# Varying an antibody Fv against a DUF1798 family protein

The target was a DUF1798 family protein from Bacillaceae. The site comprised helical surfaces and adjoining loops, with both charged and nonpolar side chains.

Target sequence: MEKHKLKELTEQLYKYNNEAHETFLNHRETGEKGDFFLEVKPFADQIKIICDEWEPLAVKWALQEKPKNLHPMQICNTAENIQMVSIRAFFPESSLKRFISHIQSIDFILRRMLEELDRE

Starting Fv: VH: QVQLVQSGAEVKKPGASVKVSCKASGYTFTKAAYHWVRQAPGQGLEWIGYIRGADGSAYYNQKFKNRVTMTRDTSTSTAYMELSRLRSEDTAVYYCARITIRKGPKPTRKVIWGQGTTLTVSS VL: DIQMTQSPSSLSASVGDRVTITCKASQSLTLGGYNFLNWYQQKPGKAPKLLIYAASNLGSGVPSRFSGSGSGTDFTLTISPVQAEDFATYYCQQNYDYPYTFGAGTKLELK

This is the structural model for those sequences.
């Protein structure tokens, strides 16, 4: 059912957000940039594929179920932000504070969604 | 094994320049960034900056920005740090270093250091 | 620049003792649950050696008698039990913001 699929995709994005976070910390520590074709593009493309399926389902769910403090705009922003961090994670010159702020914002929305999806 | 071998000790007069080399072996030079750290006699550690092997881009501690230049030569797998307009307070041991992530069942961190290059600046 | 204050500047210990070294940063080093604080060991005439990264994680090949803790501005390195090879100088180092900075060091001496 759509709700099972939404939960599965949300869990995948949650996992990828954590991987982006770890990837950035590693690159920041070593000073090494990611290889675009071997590392950056495959990671970003995989997240985009998930987001393309996830976002319409998540927006539909938010409009129908009207979960508390979860609006369609926040879902759209989350899809945009996770795709952005999936690239920036490979570049140590990315702003530390801005990157972590996005990671935390994405994490908050995805956790809130998983909590709401689990209530049913 | 990755090894970083630095050039030998230097004695310089105030106002001169010094260029310290750091030759990498055991891994692909261009995949790494090379940090430079110095230590004055009896004192603590001071970070100077780093250079990326791949494109030669560098980031300098602003304390040194007008006096330090980092370069590299990919054909010899060597990173360089040049310090100009030397002062007596530049007397120190200069280290190059590379930070690596050890992969495995429990990932961890390691820093590979050069042996250090002693610079003495005296009149 | 972020100032790193270590204490004590030196201490004496016997083999078998438990020692604690502290490090205080002029601003928080914690962001996103990650602590941007490392500990290094240095013996005379040698390059530093990474002991602890991210406040509490052991570097490669570092024995478990070394441990790190703390968050925010306050961090601690603990050595228990002290071994003969542990007499050295210990530095904390932040990699939160450029320029990276070190504490002034803590010299651990045999009592």
């Amino acid at each position: 059912m759509e709700k099972h699929k939404l939960k599965e995709l949300t869990e995948q994005l949650y996992k990828y957000n954590n991987e982006a976070h770890e990837t950035f910390l590693n690159h920041r520590e070593t000073g090494e940039k990611g290889d675009f074709f071997l590392e950056v593009k495959p990671f970003a493309d995989q997240i985009k594929i998930i987001c393309d399926e996830w976002e319409p389902l998540a927006v539909k769910w938010a409009l129908q179920e009207k979960p508390k403090n979860l609006h369609p705009m926040q879902i759209c922003n989350t899809a945009e932000n996770i795709q952005m961090v999936s690239i920036r994670a490979f570049f140590p010159e990315s702003s530390l504070k801005r990157f972590i702020s996005h990671i935390q914002s994405i994490d908050f929305i995805l956790r809130r969604m998983l909590e709401e999806l689990d209530r049913e | 094994q990755v090894q970083l071998v630095q050039s030998g000790a230097e004695v310089k007069k105030p106002g001169a320049s010094v260029k310290v080399s750091c030759k990498a072996s055991g891994y692909t030079f261009t995949k790494a960034a090379y940090h430079w750290v110095r230590q004055a006699p009896g004192q603590g550690l001071e970070w100077i900056g780093y250079i990326r092997g791949a494109d030669g881009s560098a980031y300098y501690n602003q304390k040194f920005k007008n006096r330090v230049t980092m370069t590299r030569d990919t054909s010899t797998s060597t990173a360089y740090m040049e310090l100009s307009r030397l002062r007596s307070e530049d007397t120190a041991v200069y280290y190059c270093a590379r930070i690596t992530i050890r992969k495995g069942p429990k990932p961890t961190r390691k820093v590979i250091w050069g042996q250090g290059t002693t610079l003495t600046v005296s009149s | 620049d972020i100032q790193m204050t270590q204490s004590p500047s030196s201490l004496s210990a016997s083999v078998g003792d438990r020692v604690t070294i502290t490090c205080k940063a002029s601003q928080s080093l914690t962001l996103g649950g990650y602590n941007f604080l490392n500990w290094y060991q240095q013996k005379p005439g040698k390059a530093p050696k990474l002991l602890i990264y991210a406040a509490s994680n052991l570097g490669s090949g570092v024995p478990s008698r070394f441990s790190g803790s703390g968050s925010g501005t306050d961090f601690t390195l603990t050595i228990s039990p002290v071994q003969a090879e542990d007499f050295a100088t210990y530095y904390c180092q932040q990699n939160y913001d450029y320029p990276y900075t070190f504490g002034a060091g803590t010299k651990l001496e045999l009592k």

On the target, one part of the site ran from His21 to Lys33 and another from Pro92 to Gln104, with Glu39 also included. Numbering is sequential along each chain and follows no antibody scheme. All structures and outcomes here were computed, not measured. Each variant was made from, and compared with, the best design so far, called the incumbent.

## Light-chain Tyr34Met

With light-chain Tyr34Met, the Fv was predicted to bind far worse. The tyrosine, in CDR-L1, had rested against target Leu25, and the variant could not be placed reliably on the target. A flexible methionine may have been a poor substitute for a broad, rigid ring.

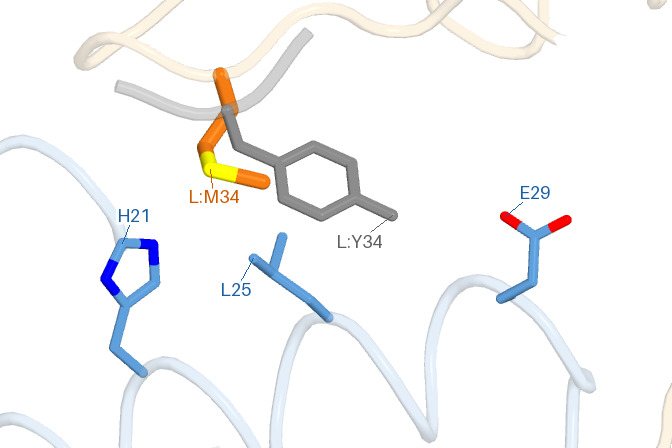
Light-chain Tyr34Met is shown with the old side chain gray, the new one orange, and target His21, Leu25 and Glu29 blue. In every panel, a dashed line is a polar contact in that particular model; the text goes by what most predictions agree on, which may be fewer bonds.

## Light-chain Tyr34Ile

Light-chain Tyr34Ile seemed to diminish predicted affinity. Again, no trustworthy model showed what became of the contact with target Leu25. Since isoleucine is also nonpolar, hydrophobicity alone was apparently insufficient here. The starting design remained the incumbent.

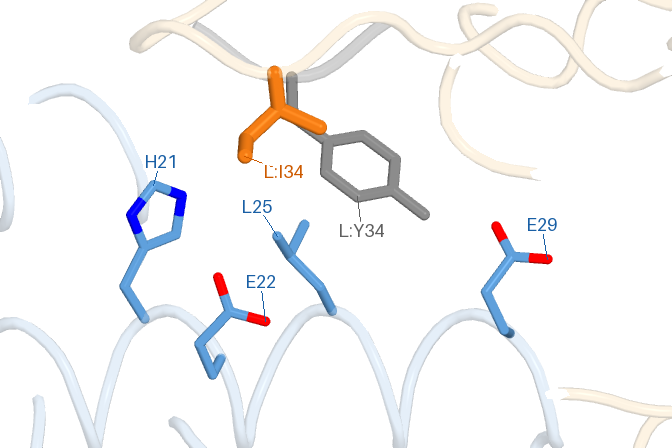
Light-chain Tyr34Ile is shown with target His21, Glu22, Leu25 and Glu29.

## Light-chain Asn95Thr

There was reason to expect that light-chain Asn95Thr made binding stronger. In CDR-L3, the asparagine had hydrogen-bonded through its backbone to target Arg28. Threonine instead lay against target Glu29 and hydrogen-bonded to it, a role plausibly suited to a compact residue bearing a hydroxyl. Heavy-chain His35 and light-chain Tyr100 also gained hydrogen bonds to the target backbone, at Thr30 and Arg28 respectively. This variant became the incumbent.

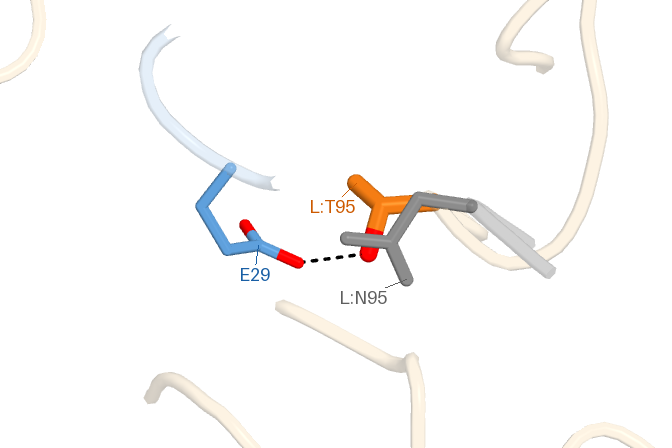
Light-chain Asn95Thr is shown with target Glu29.

## Light-chain Tyr100Arg

Once light-chain Tyr100Arg was made, the Fv was predicted to bind far better. Arginine preserved this CDR-L3 position's hydrogen bond to the backbone of target Arg28, but brought like charges together, and light-chain Thr95 lost its bond to target Glu29. These contacts did not explain the gain, although longer-range attraction to the acidic Glu29 may have contributed. The change was carried forward.

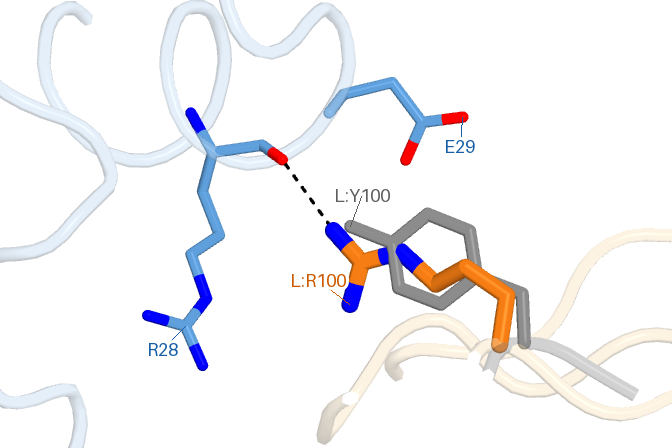
Light-chain Tyr100Arg is shown with target Arg28 and Glu29.

## Light-chain Asn38Asp

Light-chain Asn38Asp seemed to diminish modelled affinity greatly and was discarded. The CDR-L1 asparagine had hydrogen-bonded to target Glu29, whereas aspartate made no lasting contact. Heavy-chain Arg109 also lost its bond to target Asn26. Aspartate resembles asparagine in size, but lacks the amide donor and probably repelled the glutamate.

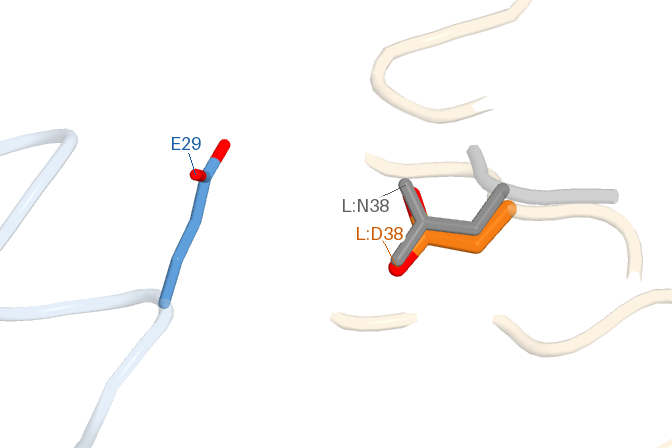
Light-chain Asn38Asp is shown with target Glu29.

## Heavy-chain Ile99Leu

There was reason to expect weaker binding from heavy-chain Ile99Leu, so isoleucine stayed. Both residues, in CDR-H3, lay against target Glu29 and Thr30, and heavy-chain Arg98 even gained a salt bridge to target Glu32. The contacts left the decline unexplained; isoleucine's branching near the backbone may have suited the loop better.

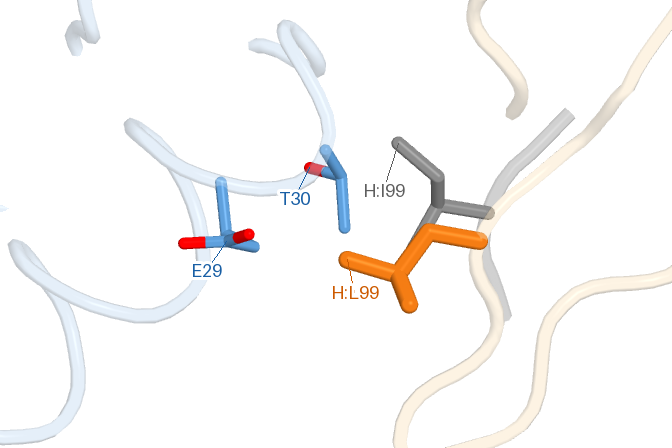
Heavy-chain Ile99Leu is shown with target Glu29 and Thr30.

## Light-chain Asn38Arg

With light-chain Asn38Arg, the Fv was predicted to bind far worse. In place of asparagine's hydrogen bond to target Glu29, arginine formed a salt bridge with that residue and bonded to its backbone. Its bulk and charge may have been costly where heavy-chain Arg109 already engaged the same glutamate. The small, neutral amide had outperformed either charge and was retained.

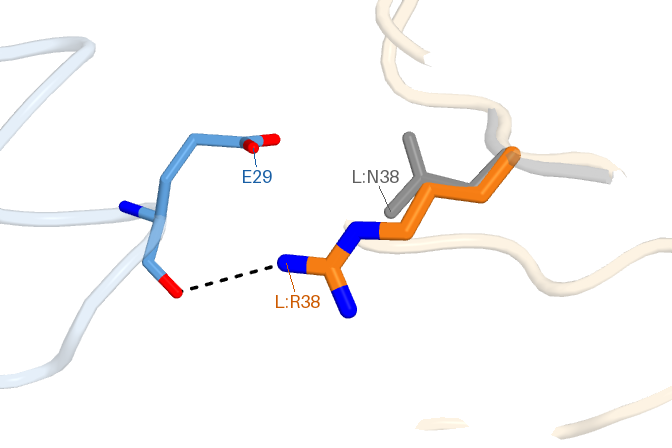
Light-chain Asn38Arg is shown with target Glu29.

## Heavy-chain Asp55Ser

Heavy-chain Asp55Ser seemed to diminish computed affinity. The CDR-H2 aspartate had formed a salt bridge with target Lys33, while the shorter, uncharged serine found no consistent partner. A bridge gained between heavy-chain Arg98 and target Glu32 apparently did not compensate, and the incumbent stood.

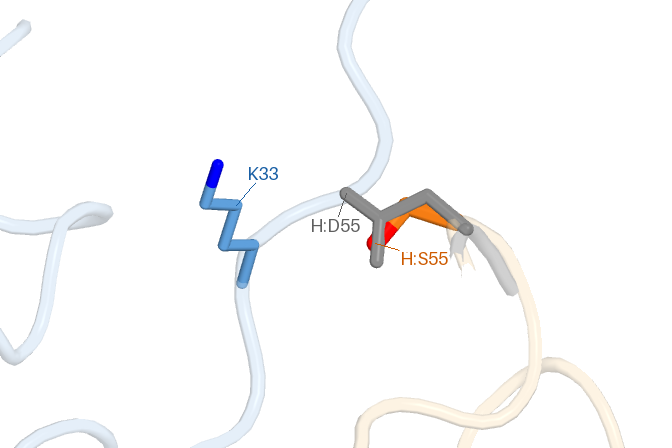
Heavy-chain Asp55Ser is shown with target Lys33.

## Light-chain Tyr96Asp

There was reason to expect that light-chain Tyr96Asp made binding weaker. This CDR-L3 position kept its backbone hydrogen bond to target Arg28 but lost contact with target Leu96, and light-chain Leu31 parted from target Lys97. Although heavy-chain Tyr50 and Tyr59 gained contacts with target Glu93, a small carboxylate probably served the nonpolar leucine poorly. Tyrosine was kept.

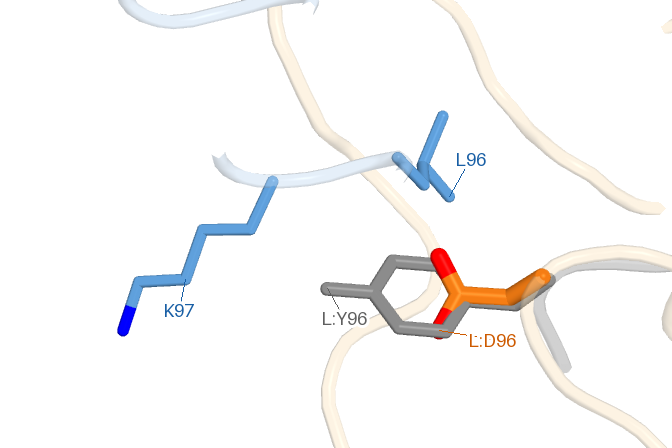
Light-chain Tyr96Asp is shown with target Leu96 and Lys97.

## Heavy-chain Tyr50Gln and light-chain Tyr34Leu

When heavy-chain Tyr50Gln and light-chain Tyr34Leu were made together, predicted binding was far worse. The tyrosines had leaned on target Gly31 and Leu25 respectively, and without them the Fv's placement was uncertain. Losing either ring could have mattered, but their effects could not be separated. Neither change was kept.

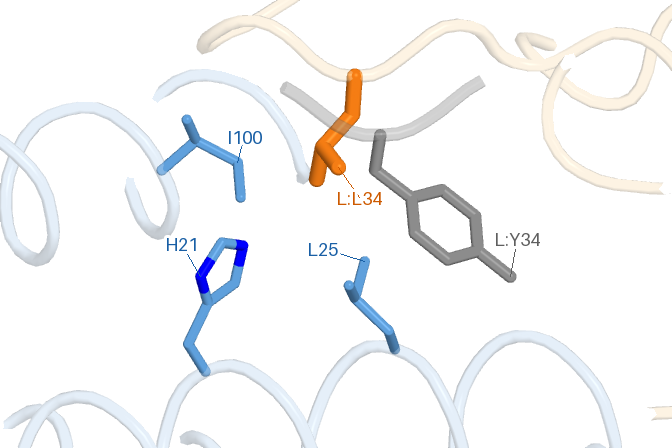
Light-chain Tyr34Leu is shown with target His21, Leu25 and Ile100.

## Light-chain Thr95His

Light-chain Thr95His seemed to leave predicted affinity about the same. In the incumbent, threonine only grazed target Glu29. Histidine settled against target Arg28 and Glu29 and bonded to Arg28 through its own backbone, while the heavy chain gained contacts with target Glu32 and Glu93. The added contacts brought no clear advantage, so threonine stayed.

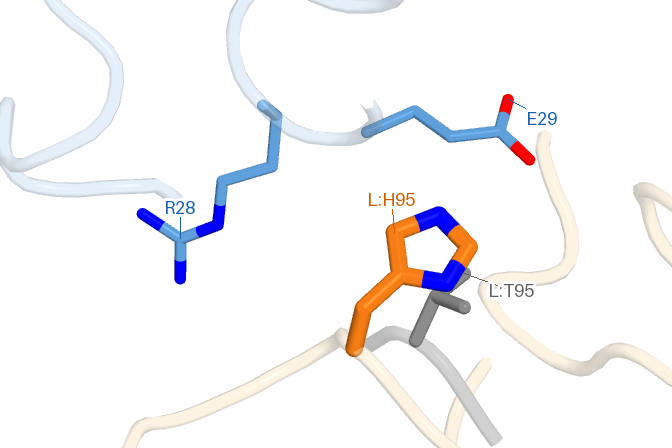
Light-chain Thr95His is shown with target Arg28 and Glu29.

## Light-chain Thr95Tyr

There was reason to expect weaker binding from light-chain Thr95Tyr. Tyrosine met target Glu29 more fully than threonine had and hydrogen-bonded to it, but light-chain Asn38 lost its own bond to that glutamate. The large ring may have displaced a more useful partner, outweighing new heavy-chain contacts with target Glu32 and Glu93. The incumbent was unchanged.

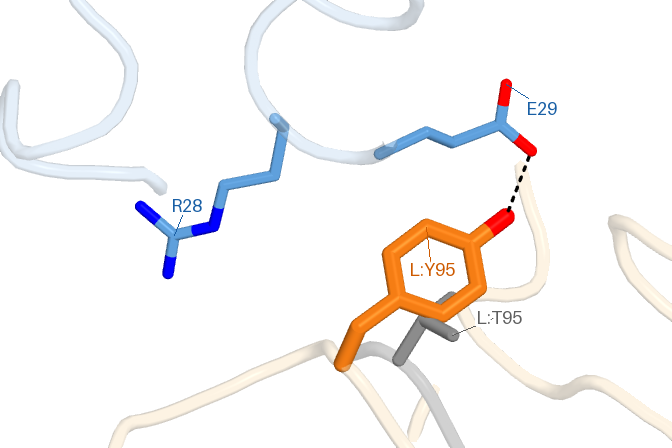
Light-chain Thr95Tyr is shown with target Arg28 and Glu29.

## Heavy-chain Ser57Gly and Thr100Ile

With heavy-chain Ser57Gly and Thr100Ile together, the Fv was predicted to bind better. Neither position, in CDR-H2 and CDR-H3 respectively, touched the target consistently before or after. Elsewhere, heavy-chain Arg52 gained packing against target Gly31 and Glu32, and light-chain Thr95 recovered its hydrogen bond to target Glu29. An indirect effect on loop shape was plausible, though neither change could be credited alone. Both entered the incumbent.

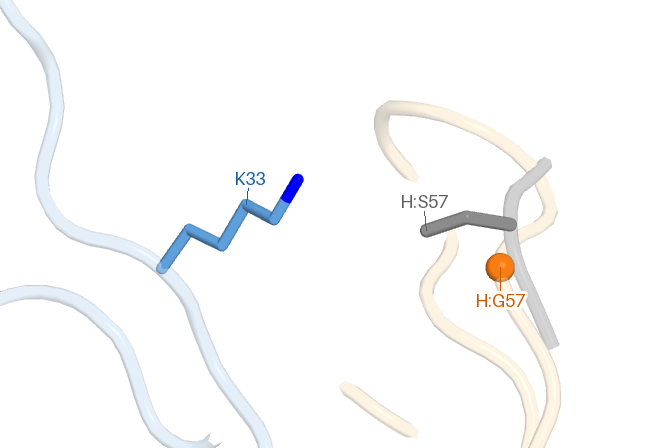
Heavy-chain Ser57Gly is shown with target Lys33.

## Light-chain Phe36Leu and Tyr96Ser

Light-chain Phe36Leu with Tyr96Ser seemed to diminish modelled affinity. Leucine still reached target Leu25, and serine kept the backbone bond to target Arg28, but neither touched target Leu96 as the rings had. Despite some gains elsewhere, heavy-chain Arg109 lost its salt bridge and packing with target Glu29, and light-chain Leu31 left target Lys97. The smaller pair probably covered the nonpolar patch less well, though their separate effects were unknown. Both changes were dropped.

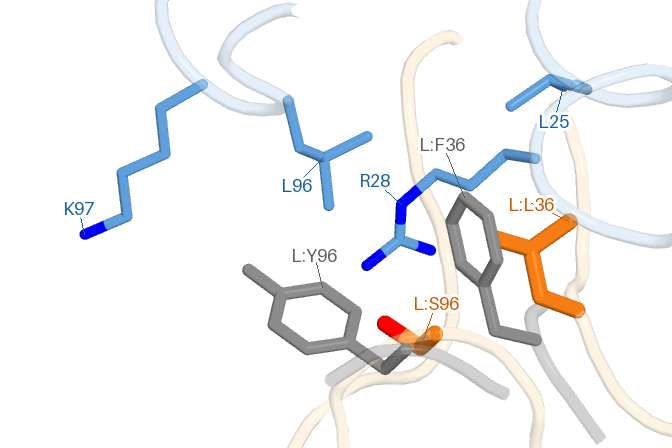
Light-chain Phe36Leu and Tyr96Ser are shown with target Leu25, Arg28, Leu96 and Lys97.

## Heavy-chain Tyr50Val

There was reason to expect that heavy-chain Tyr50Val made binding much weaker, and it was not kept. The CDR-H2 tyrosine had lain against target Gly31, whereas valine held no persistent contact. Heavy-chain Ala33 left Gly31, and heavy-chain His35 and Arg52 lost their bonds to the target backbone, although other contacts formed nearby. Because glycine leaves the backbone exposed, a broad ring may have been needed to reach this loop and seat it.

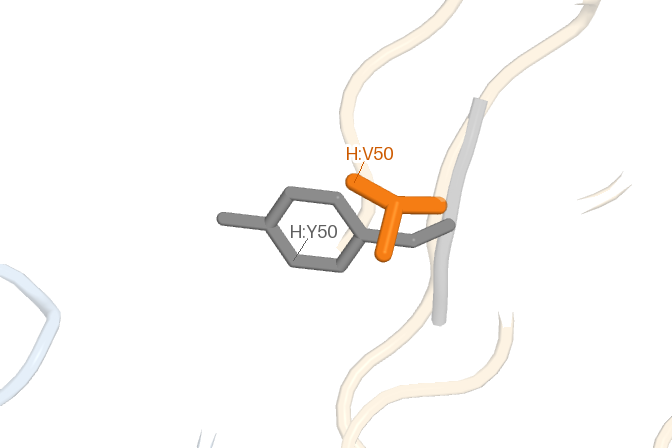
Heavy-chain Tyr50Val is shown with the old binder overlaid on the new pose.

## What the target wanted from a binder

The best design combined light-chain Asn95Thr and Tyr100Arg with heavy-chain Ser57Gly and Thr100Ile. Its interface was modelled with confidence, and it was predicted to bind far better than the starting Fv.

Final Fv: VH: QVQLVQSGAEVKKPGASVKVSCKASGYTFTKAAYHWVRQAPGQGLEWIGYIRGADGGAYYNQKFKNRVTMTRDTSTSTAYMELSRLRSEDTAVYYCARIIIRKGPKPTRKVIWGQGTTLTVSS VL: DIQMTQSPSSLSASVGDRVTITCKASQSLTLGGYNFLNWYQQKPGKAPKLLIYAASNLGSGVPSRFSGSGSGTDFTLTISPVQAEDFATYYCQQTYDYPRTFGAGTKLELK

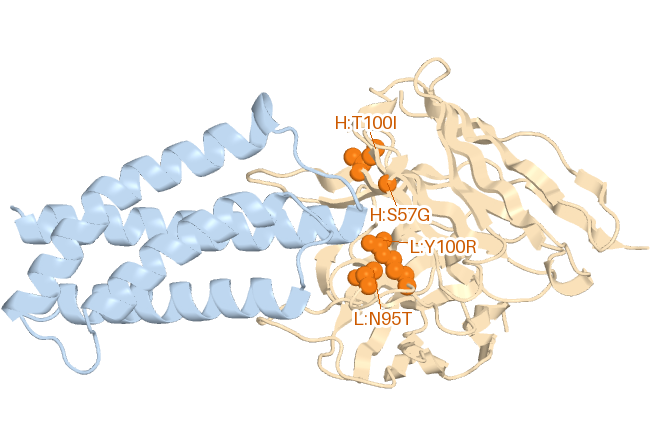
The final complex is shown with the target pale blue, the binder pale orange, and side chains that differ from the start as orange spheres.

Around target Arg28 and Glu29, the predictions favored a light chain with arginine at 100, neutral asparagine at 38, and threonine or histidine at 95. Against target Leu25 and Leu96, they favored keeping the aromatic light-chain Tyr34, Phe36 and Tyr96, although Phe36 was never varied alone. In the heavy chain, they favored Ile99 against target Glu29 and Thr30, the Tyr50 ring against target Gly31, and acidic Asp55 opposite target Lys33. Heavy-chain Gly57 and Ile100 were favored as a pair.

The predictions argued against replacing the contacting tyrosines at light-chain 34 and 96 or heavy-chain 50 with smaller residues, placing either charge at light-chain 38, or putting tyrosine at light-chain 95. An added hydrogen bond or salt bridge was not enough, by itself, to improve predicted binding.